# Nanobody variants against a CUB domain of human CSMD1

The starting design is a nanobody that sits on a patch of strands and neighbouring loops in a CUB domain of human CUB and sushi domain-containing protein 1 (CSMD1). All structures and outcomes here are computed from predicted interfaces, not measured.

Target: CGGTLSTLGGVILSPGFPGSYPNNLDCTWRISLPIGYGAHIQFLNFSTEANHDFLEIQNGPYHTSPMIGQFSGTDLPAALLSTTHETLIHFYSDHSQNRQGFKLAYQAY

Starting design: QLQLVESGGGLVQAGGSMRLSCAASRNVGDDVVGWHRQAPGKQRELVAKIHGDDTVYADSVKGRFTISRDNTKNTVYLQMNSLKVEDTAVYYCAAIDLRRQAAYWGQGTQVTVSS

Predicted starting complex, target first:
Amino acid sequence: CGGTLSTLGGVILSPGFPGSYPNNLDCTWRISLPIGYGAHIQFLNFSTEANHDFLEIQNGPYHTSPMIGQFSGTDLPAALLSTTHETLIHFYSDHSQNRQGFKLAYQAY
Amino acid sequence: QLQLVESGGGLVQAGGSMRLSCAASRNVGDDVVGWHRQAPGKQRELVAKIHGDDTVYADSVKGRFTISRDNTKNTVYLQMNSLKVEDTAVYYCAAIDLRRQAAYWGQGTQVTVSS
């Protein structure tokens, strides 16, 4: 699960969406845009096991890049901006309760 | 909020010129303002953007399109020259408020380039 996305807009889904995501996931997506672009990220669906399963978004291509969002639970996150041309999206789940997961859309700007 | 209204679209023959306008309901001089387009069956793509004095263009439009800003009128323009049939799309204005981490989109204006 995961991969690199280089299109100027797209959709990222948790594995199994719209069904439940599997246990013990560790998925990484990288949005890689040309230099000069950022990404506007919107959530269309979001439901994970609160405080167990997390979606993390970083402004940059590395696990050490500044984190701009960390989300868990069932509240739909607010839209956010990545201000660099690469964005890292990380989803991990434990072996406990699973939910529908997420659908997010990004658009280069 | 911020409202954006595009105007200036229509039908034009290939090789022709057209100027799009994006009127904003407030000053957008500190925002990242861009023109995007979506052709039938295609994903929306960035065409040009302006932030301060910095501009960025898609490779497909470099040398043909020019983005500009008139802050006294809260308006951003897209001058489109040497139009091609493949430029046919709905053109959207977008403004990115970096402080609020918010994006605002207009309703779009149709540009049709006929051969």

Numbering is sequential along each chain, with no antibody scheme applied. The binder's framework supplies much of the contact: His36 lies against target Tyr109, Leu46 against target Tyr37 and Tyr109, and Arg44 and Trp105 against target Gln107. Binder Gln43 hydrogen-bonds to the target backbone at Gly9.

In CDR2, Lys49 hydrogen-bonds to the backbone of target Gly36 and Tyr109 and leans on the latter. In CDR3, Ile96 meets target Leu81 and Tyr109, Gln101 engages target Leu81, and Ala103 rests on target His40. Each design below is made from the baseline, the best design so far.

## V56E/L98I

V56E/L98I binding outlook: predicted negative. In the baseline, binder Val56 has no steady partner and Leu98 only grazes target Leu81 and Tyr109. The variant cannot be placed confidently, and such sparse contacts do not explain the loss or show which edit causes it. Neither is kept.

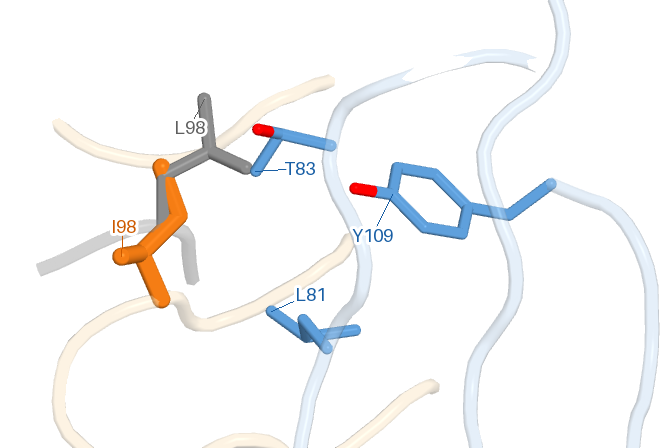
L98I near target Leu81, Thr83 and Tyr109, with the old side chain gray, the new one orange and target residues blue. Only one of the repeated predictions is pictured each time, with dashes for its possible hydrogen bonds; some don't hold up in repeat predictions, and the text doesn't count them.

## A102P

The A102P variant is predicted to be a far weaker binder than the baseline. Binder Ala102 just brushes target Leu81, yet with proline no reliable pose emerges. Proline restricts the backbone and removes its amide hydrogen, which may distort CDR3 between the contacts at 101 and 103. Alanine stays.

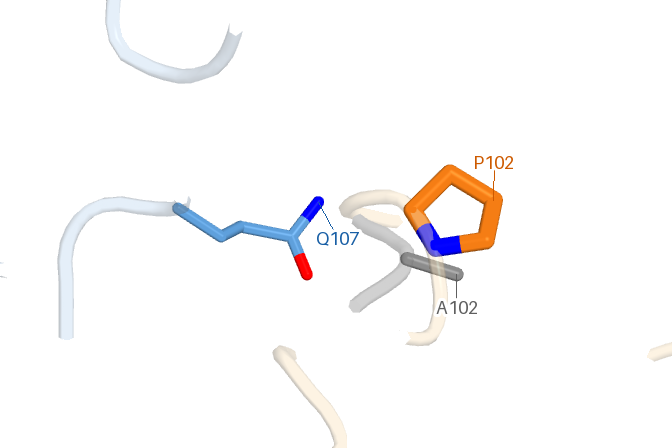
A102P with target Gln107, the old binder overlaid on the new pose.

## Q101L/A103S

Introduced into the binder, Q101L/A103S gives a predicted affinity that is compromised. Binder Gln101 lies against target Leu81 and hydrogen-bonds to its backbone, a bond the leucine side chain cannot make. Serine adds a hydroxyl where binder Ala103 touches target His40. Either could be responsible, and the new pose is uncertain. Both edits are dropped.

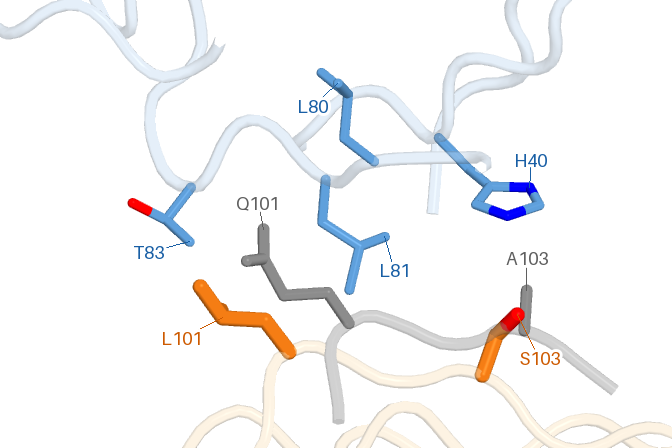
Q101L/A103S with target His40, Leu80, Leu81 and Thr83.

## K49N

Relative to the baseline, K49N makes the modelled interaction much weaker. Binder Lys49 reaches the backbone of target Gly36 and Tyr109, whereas the variant has no dependable placement. Asparagine can donate hydrogen bonds, but probably lacks the reach or charge this site favors. Lysine stays.

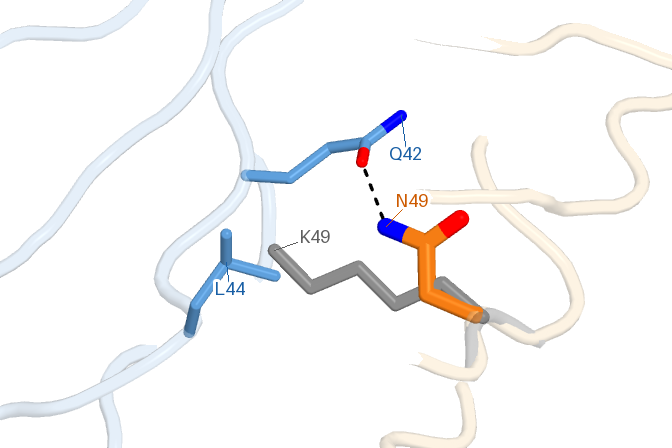
K49N with target Gln42 and Leu44, the old binder overlaid on the new pose.

## Q101F

Q101F binding outlook: predicted strongly negative. Phenylalanine cannot reproduce the hydrogen bond from binder Gln101 to the backbone of target Leu81, and the complex is no longer modelled with confidence. A rigid nonpolar ring seems a poor match for that exposed backbone, despite the hydrophobic leucine beside it. The baseline is unchanged.

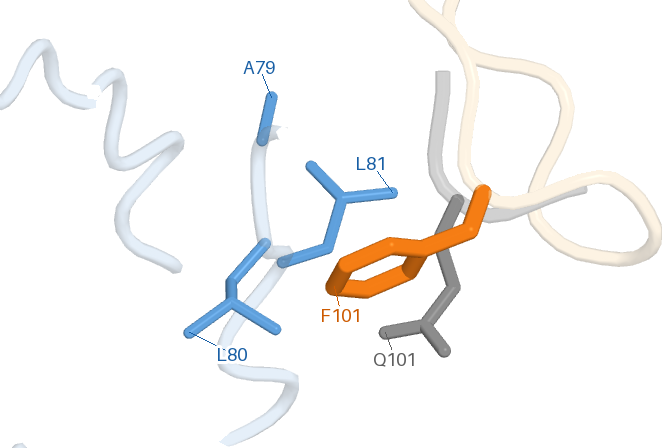
Q101F with target Ala79, Leu80 and Leu81.

## Q101N/A103L

The Q101N/A103L variant is predicted to be a stronger binder than the baseline. Binder Asn101 hydrogen-bonds to the target backbone at Ala79 instead of Leu81, lies along target Ala79, Leu80 and Leu81, and bonds through its own backbone to target His40. Binder Leu103 keeps the contact with target His40 and extends to Gln107, plausibly filling space that alanine leaves open.

Elsewhere, the backbone of binder Leu46 gains a hydrogen bond to target Tyr37, while binder Gln43 loses its bond to target Gly9. This design alone cannot divide the credit. Both edits enter the baseline.

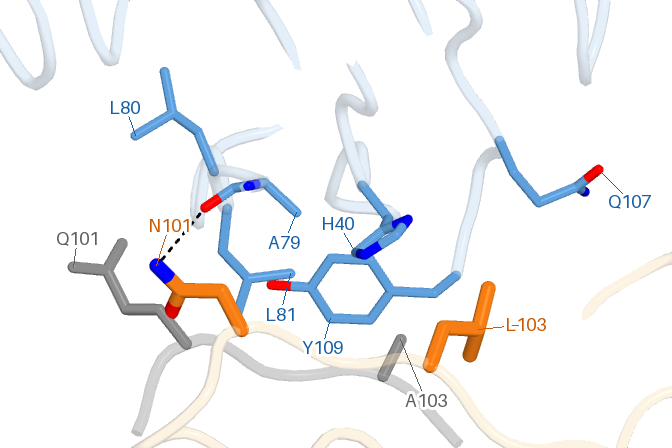
Q101N/A103L with target His40, Ala79, Leu80, Leu81, Gln107 and Tyr109.

## L103H

L103H gives a computed affinity that is severely compromised. Binder Leu103 fits against target His40 and Gln107, while histidine yields no trustworthy pose. Its flat, polar ring probably suits this spot less well than an aliphatic side chain. Leucine stays.

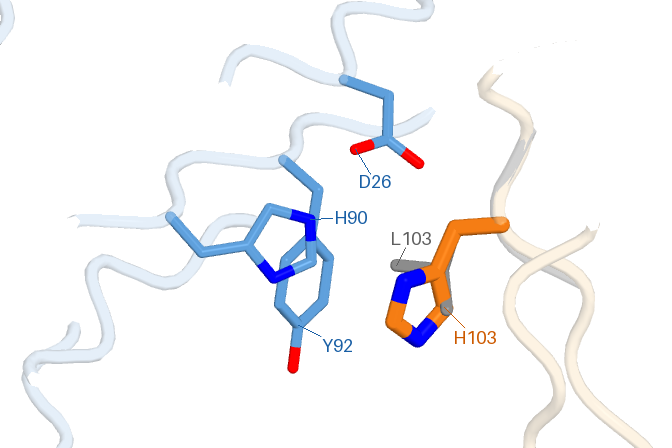
L103H with target Asp26, His90 and Tyr92, the old binder overlaid on the new pose.

## K49M

Relative to the baseline, K49M makes the predicted interaction far weaker. Binder Lys49 here hydrogen-bonds to the backbone of target Gly36, and with methionine the placement becomes uncertain. Methionine offers much of lysine's length without its charged amine, so reach alone appears insufficient. The edit is dropped.

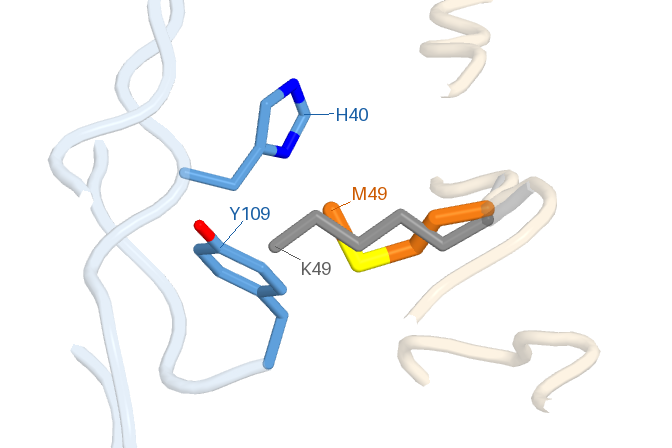
K49M with target His40 and Tyr109, the old binder overlaid on the new pose.

## A102Y

A102Y binding outlook: predicted negative. Binder Ala102 now makes only glancing contact with target His40, and tyrosine produces no convincing pose. Together with the proline result, this suggests that the loop prefers a small residue that leaves its backbone unconstrained. Alanine stays.

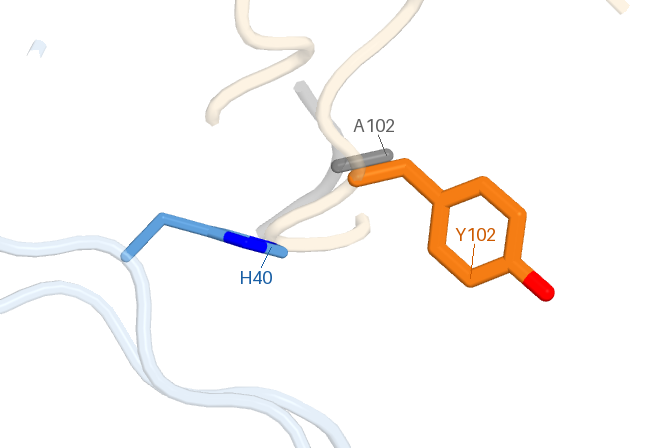
A102Y with target His40.

## N101Q

The N101Q variant is predicted to bind about as well as the baseline. Binder Gln101 keeps the backbone bond to target His40 and the contacts with Leu80 and Leu81, but leaves target Ala79 and bonds to the Leu81 backbone again. Binder Leu103 also reaches target Tyr109.

This variant is the starting design plus A103L alone, so the earlier gain appears to come mainly from Leu103. Either amide serves at 101, and the baseline keeps Asn101.

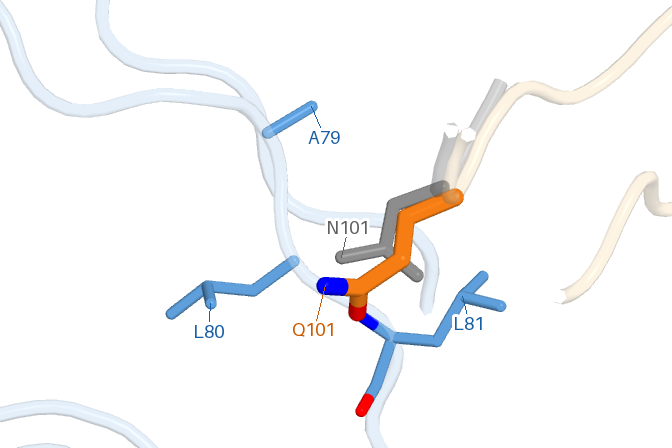
N101Q with target Ala79, Leu80 and Leu81.

## V56F

Introduced into the binder, V56F gives a predicted affinity that is greatly improved. Binder Val56 scarcely reaches target Gly36, whereas Phe56 lies against both Ile35 and Gly36 in that target loop. Glycine leaves its backbone accessible and isoleucine adds nonpolar surface, so a broad ring probably covers a patch that valine is too short to bury. V56F joins the baseline.

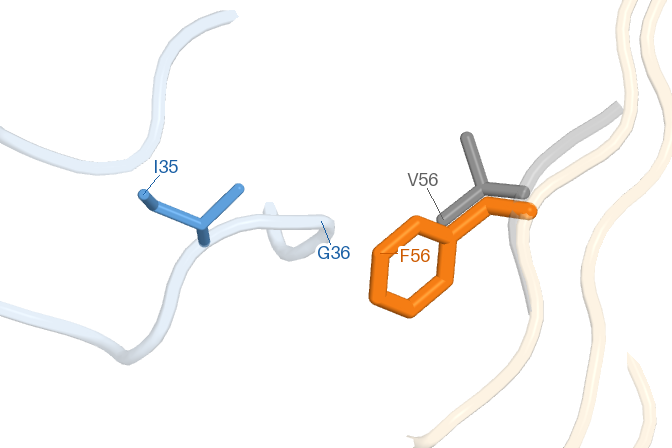
V56F with target Ile35 and Gly36.

## G52D

Relative to the baseline, G52D makes the modelled interaction neither clearly stronger nor weaker. Neither glycine nor aspartate at this CDR2 position holds a steady contact with the target, which may be why the charge is tolerated. Target Tyr109 gains contact with binder Leu103 and loses it with binder Val32. The edit is not carried forward.

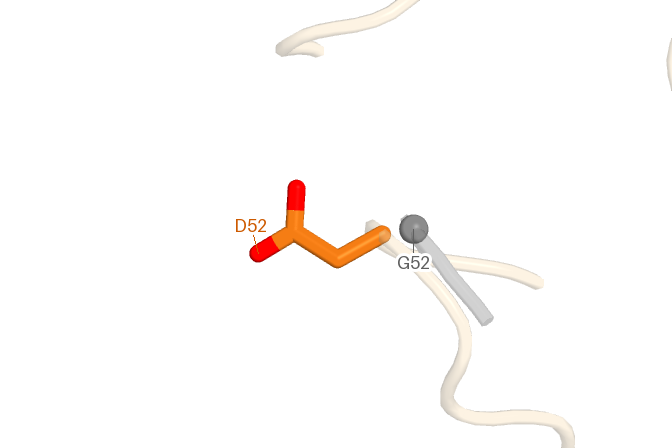
G52D, with no target residue close enough to be drawn.

## F56Y/N101L

F56Y/N101L binding outlook: predicted strongly negative. Binder Tyr56 stays on target Gly36 but exchanges packing against Ile35 for a hydrogen bond to its backbone. Binder Leu101 retains the backbone bond to target His40 and contact with Leu81, but loses the bond to Ala79 and the packing along Ala79 and Leu80. Binder Gln43 picks up target Thr7, and binder Val32 leaves target Tyr109.

Losing the amide at 101 is a plausible cause, given Q101F, but the tyrosine hydroxyl may also carry a cost. Neither edit is kept.

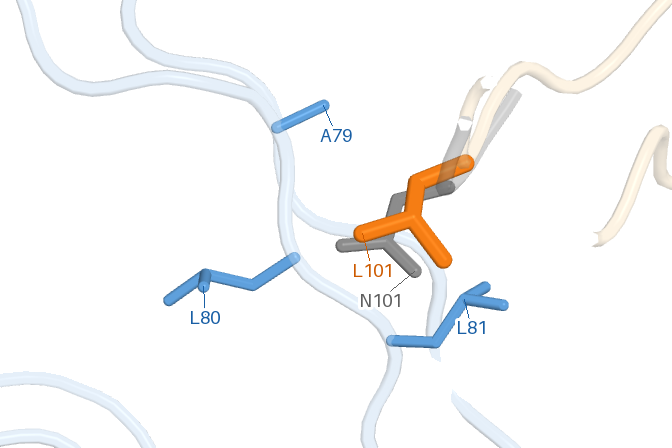
N101L with target Ala79, Leu80 and Leu81.

## V32I

The V32I variant is expected to be a stronger binder than the baseline. This CDR1 residue touches target Tyr109 before and after the edit, so no new partner explains the gain. Isoleucine's extra carbon may simply fit more snugly against the ring. V32I is carried forward.

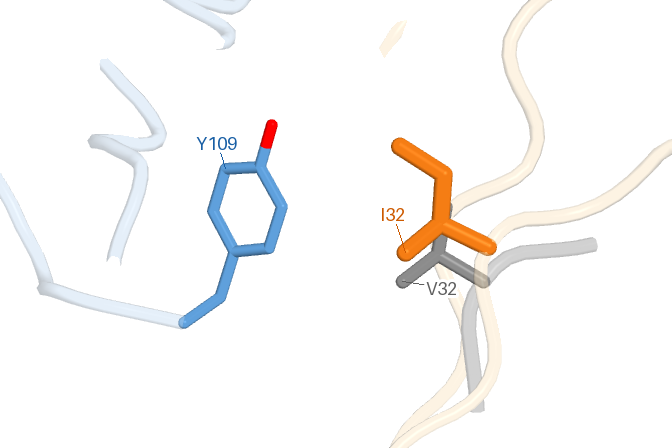
V32I with target Tyr109.

## K49N with Ile32, Phe56, Asn101 and Leu103

Introduced into this baseline, K49N again gives a predicted affinity that is severely compromised. Binder Lys49 bonds to the backbone of target Gly36 and Tyr109, and its replacement leaves no reliable pose. The packing added elsewhere apparently cannot compensate. Lysine stays.

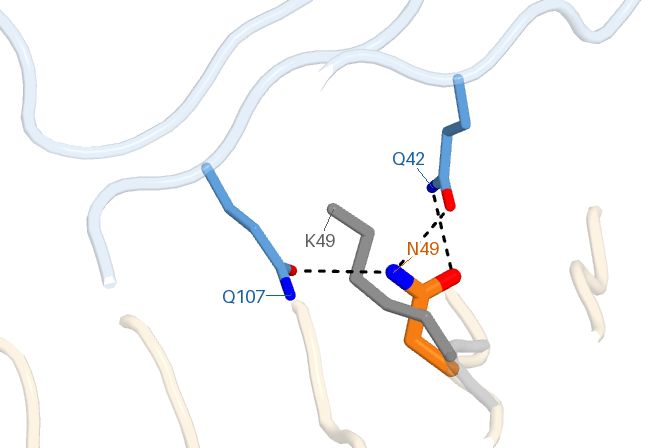
K49N with target Gln42 and Gln107, the old binder overlaid on the new pose.

## I32F

Relative to the baseline, I32F makes the predicted interaction weaker. Binder Phe32 keeps target Tyr109 and spreads onto Leu81 and Thr83. Binder Lys49 gains packing against target Tyr109, and binder Ile96 against target His40, but binder Asn101 loses its contact with target Leu81. The ring may crowd CDR3, touching more of the target while fitting less well. Isoleucine stays.

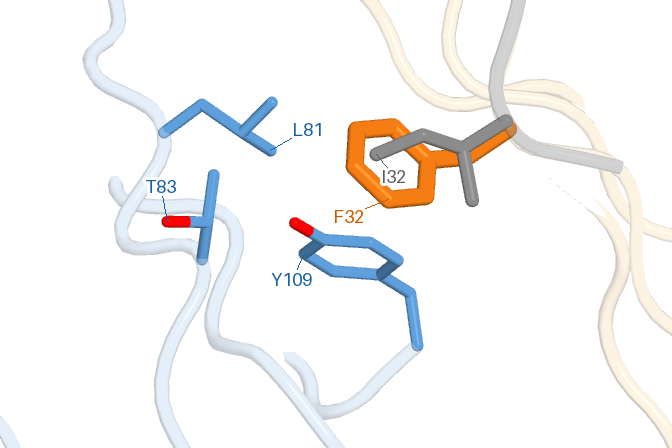
I32F with target Leu81, Thr83 and Tyr109.

## V32I/V56F/Q101N/A103L

The best design overall carries V32I/V56F/Q101N/A103L. It is predicted to bind far better than the starting design, and its interface is modelled with confidence.

Final design: QLQLVESGGGLVQAGGSMRLSCAASRNVGDDIVGWHRQAPGKQRELVAKIHGDDTFYADSVKGRFTISRDNTKNTVYLQMNSLKVEDTAVYYCAAIDLRRNALYWGQGTQVTVSS

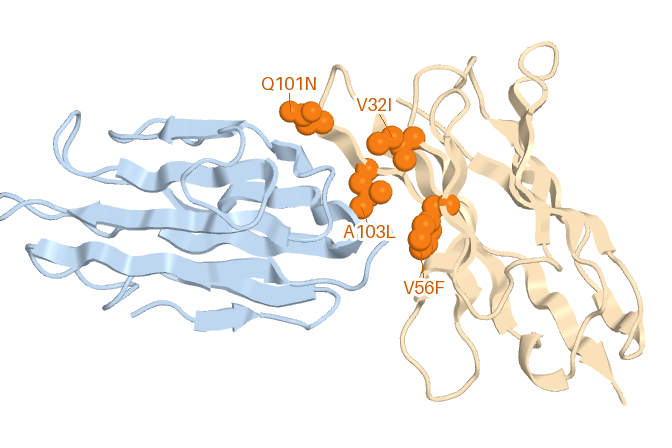
The whole final complex, with the target pale blue, the binder pale orange and side chains that differ from the start as orange spheres.

## What this target wants from a binder

The predictions favor polar side chains that reach the target's backbone, surrounded by well-sized hydrophobic ones. Binder position 49 favors lysine, bonded to target Gly36 and Tyr109. Position 101 favors an amide, asparagine or glutamine, along target Ala79 to Leu81.

For packing, they favor binder Phe56 over target Ile35 and Gly36, binder Leu103 across target His40, Gln107 and Tyr109, and binder Ile32 on target Tyr109. Binder His36, Leu46, Ile96 and Trp105 complete the interface, though no edit tests them.

The predictions argue against asparagine or methionine at binder position 49, nonpolar replacements at 101, proline or tyrosine at 102, histidine at 103, and a side chain as bulky as phenylalanine at 32.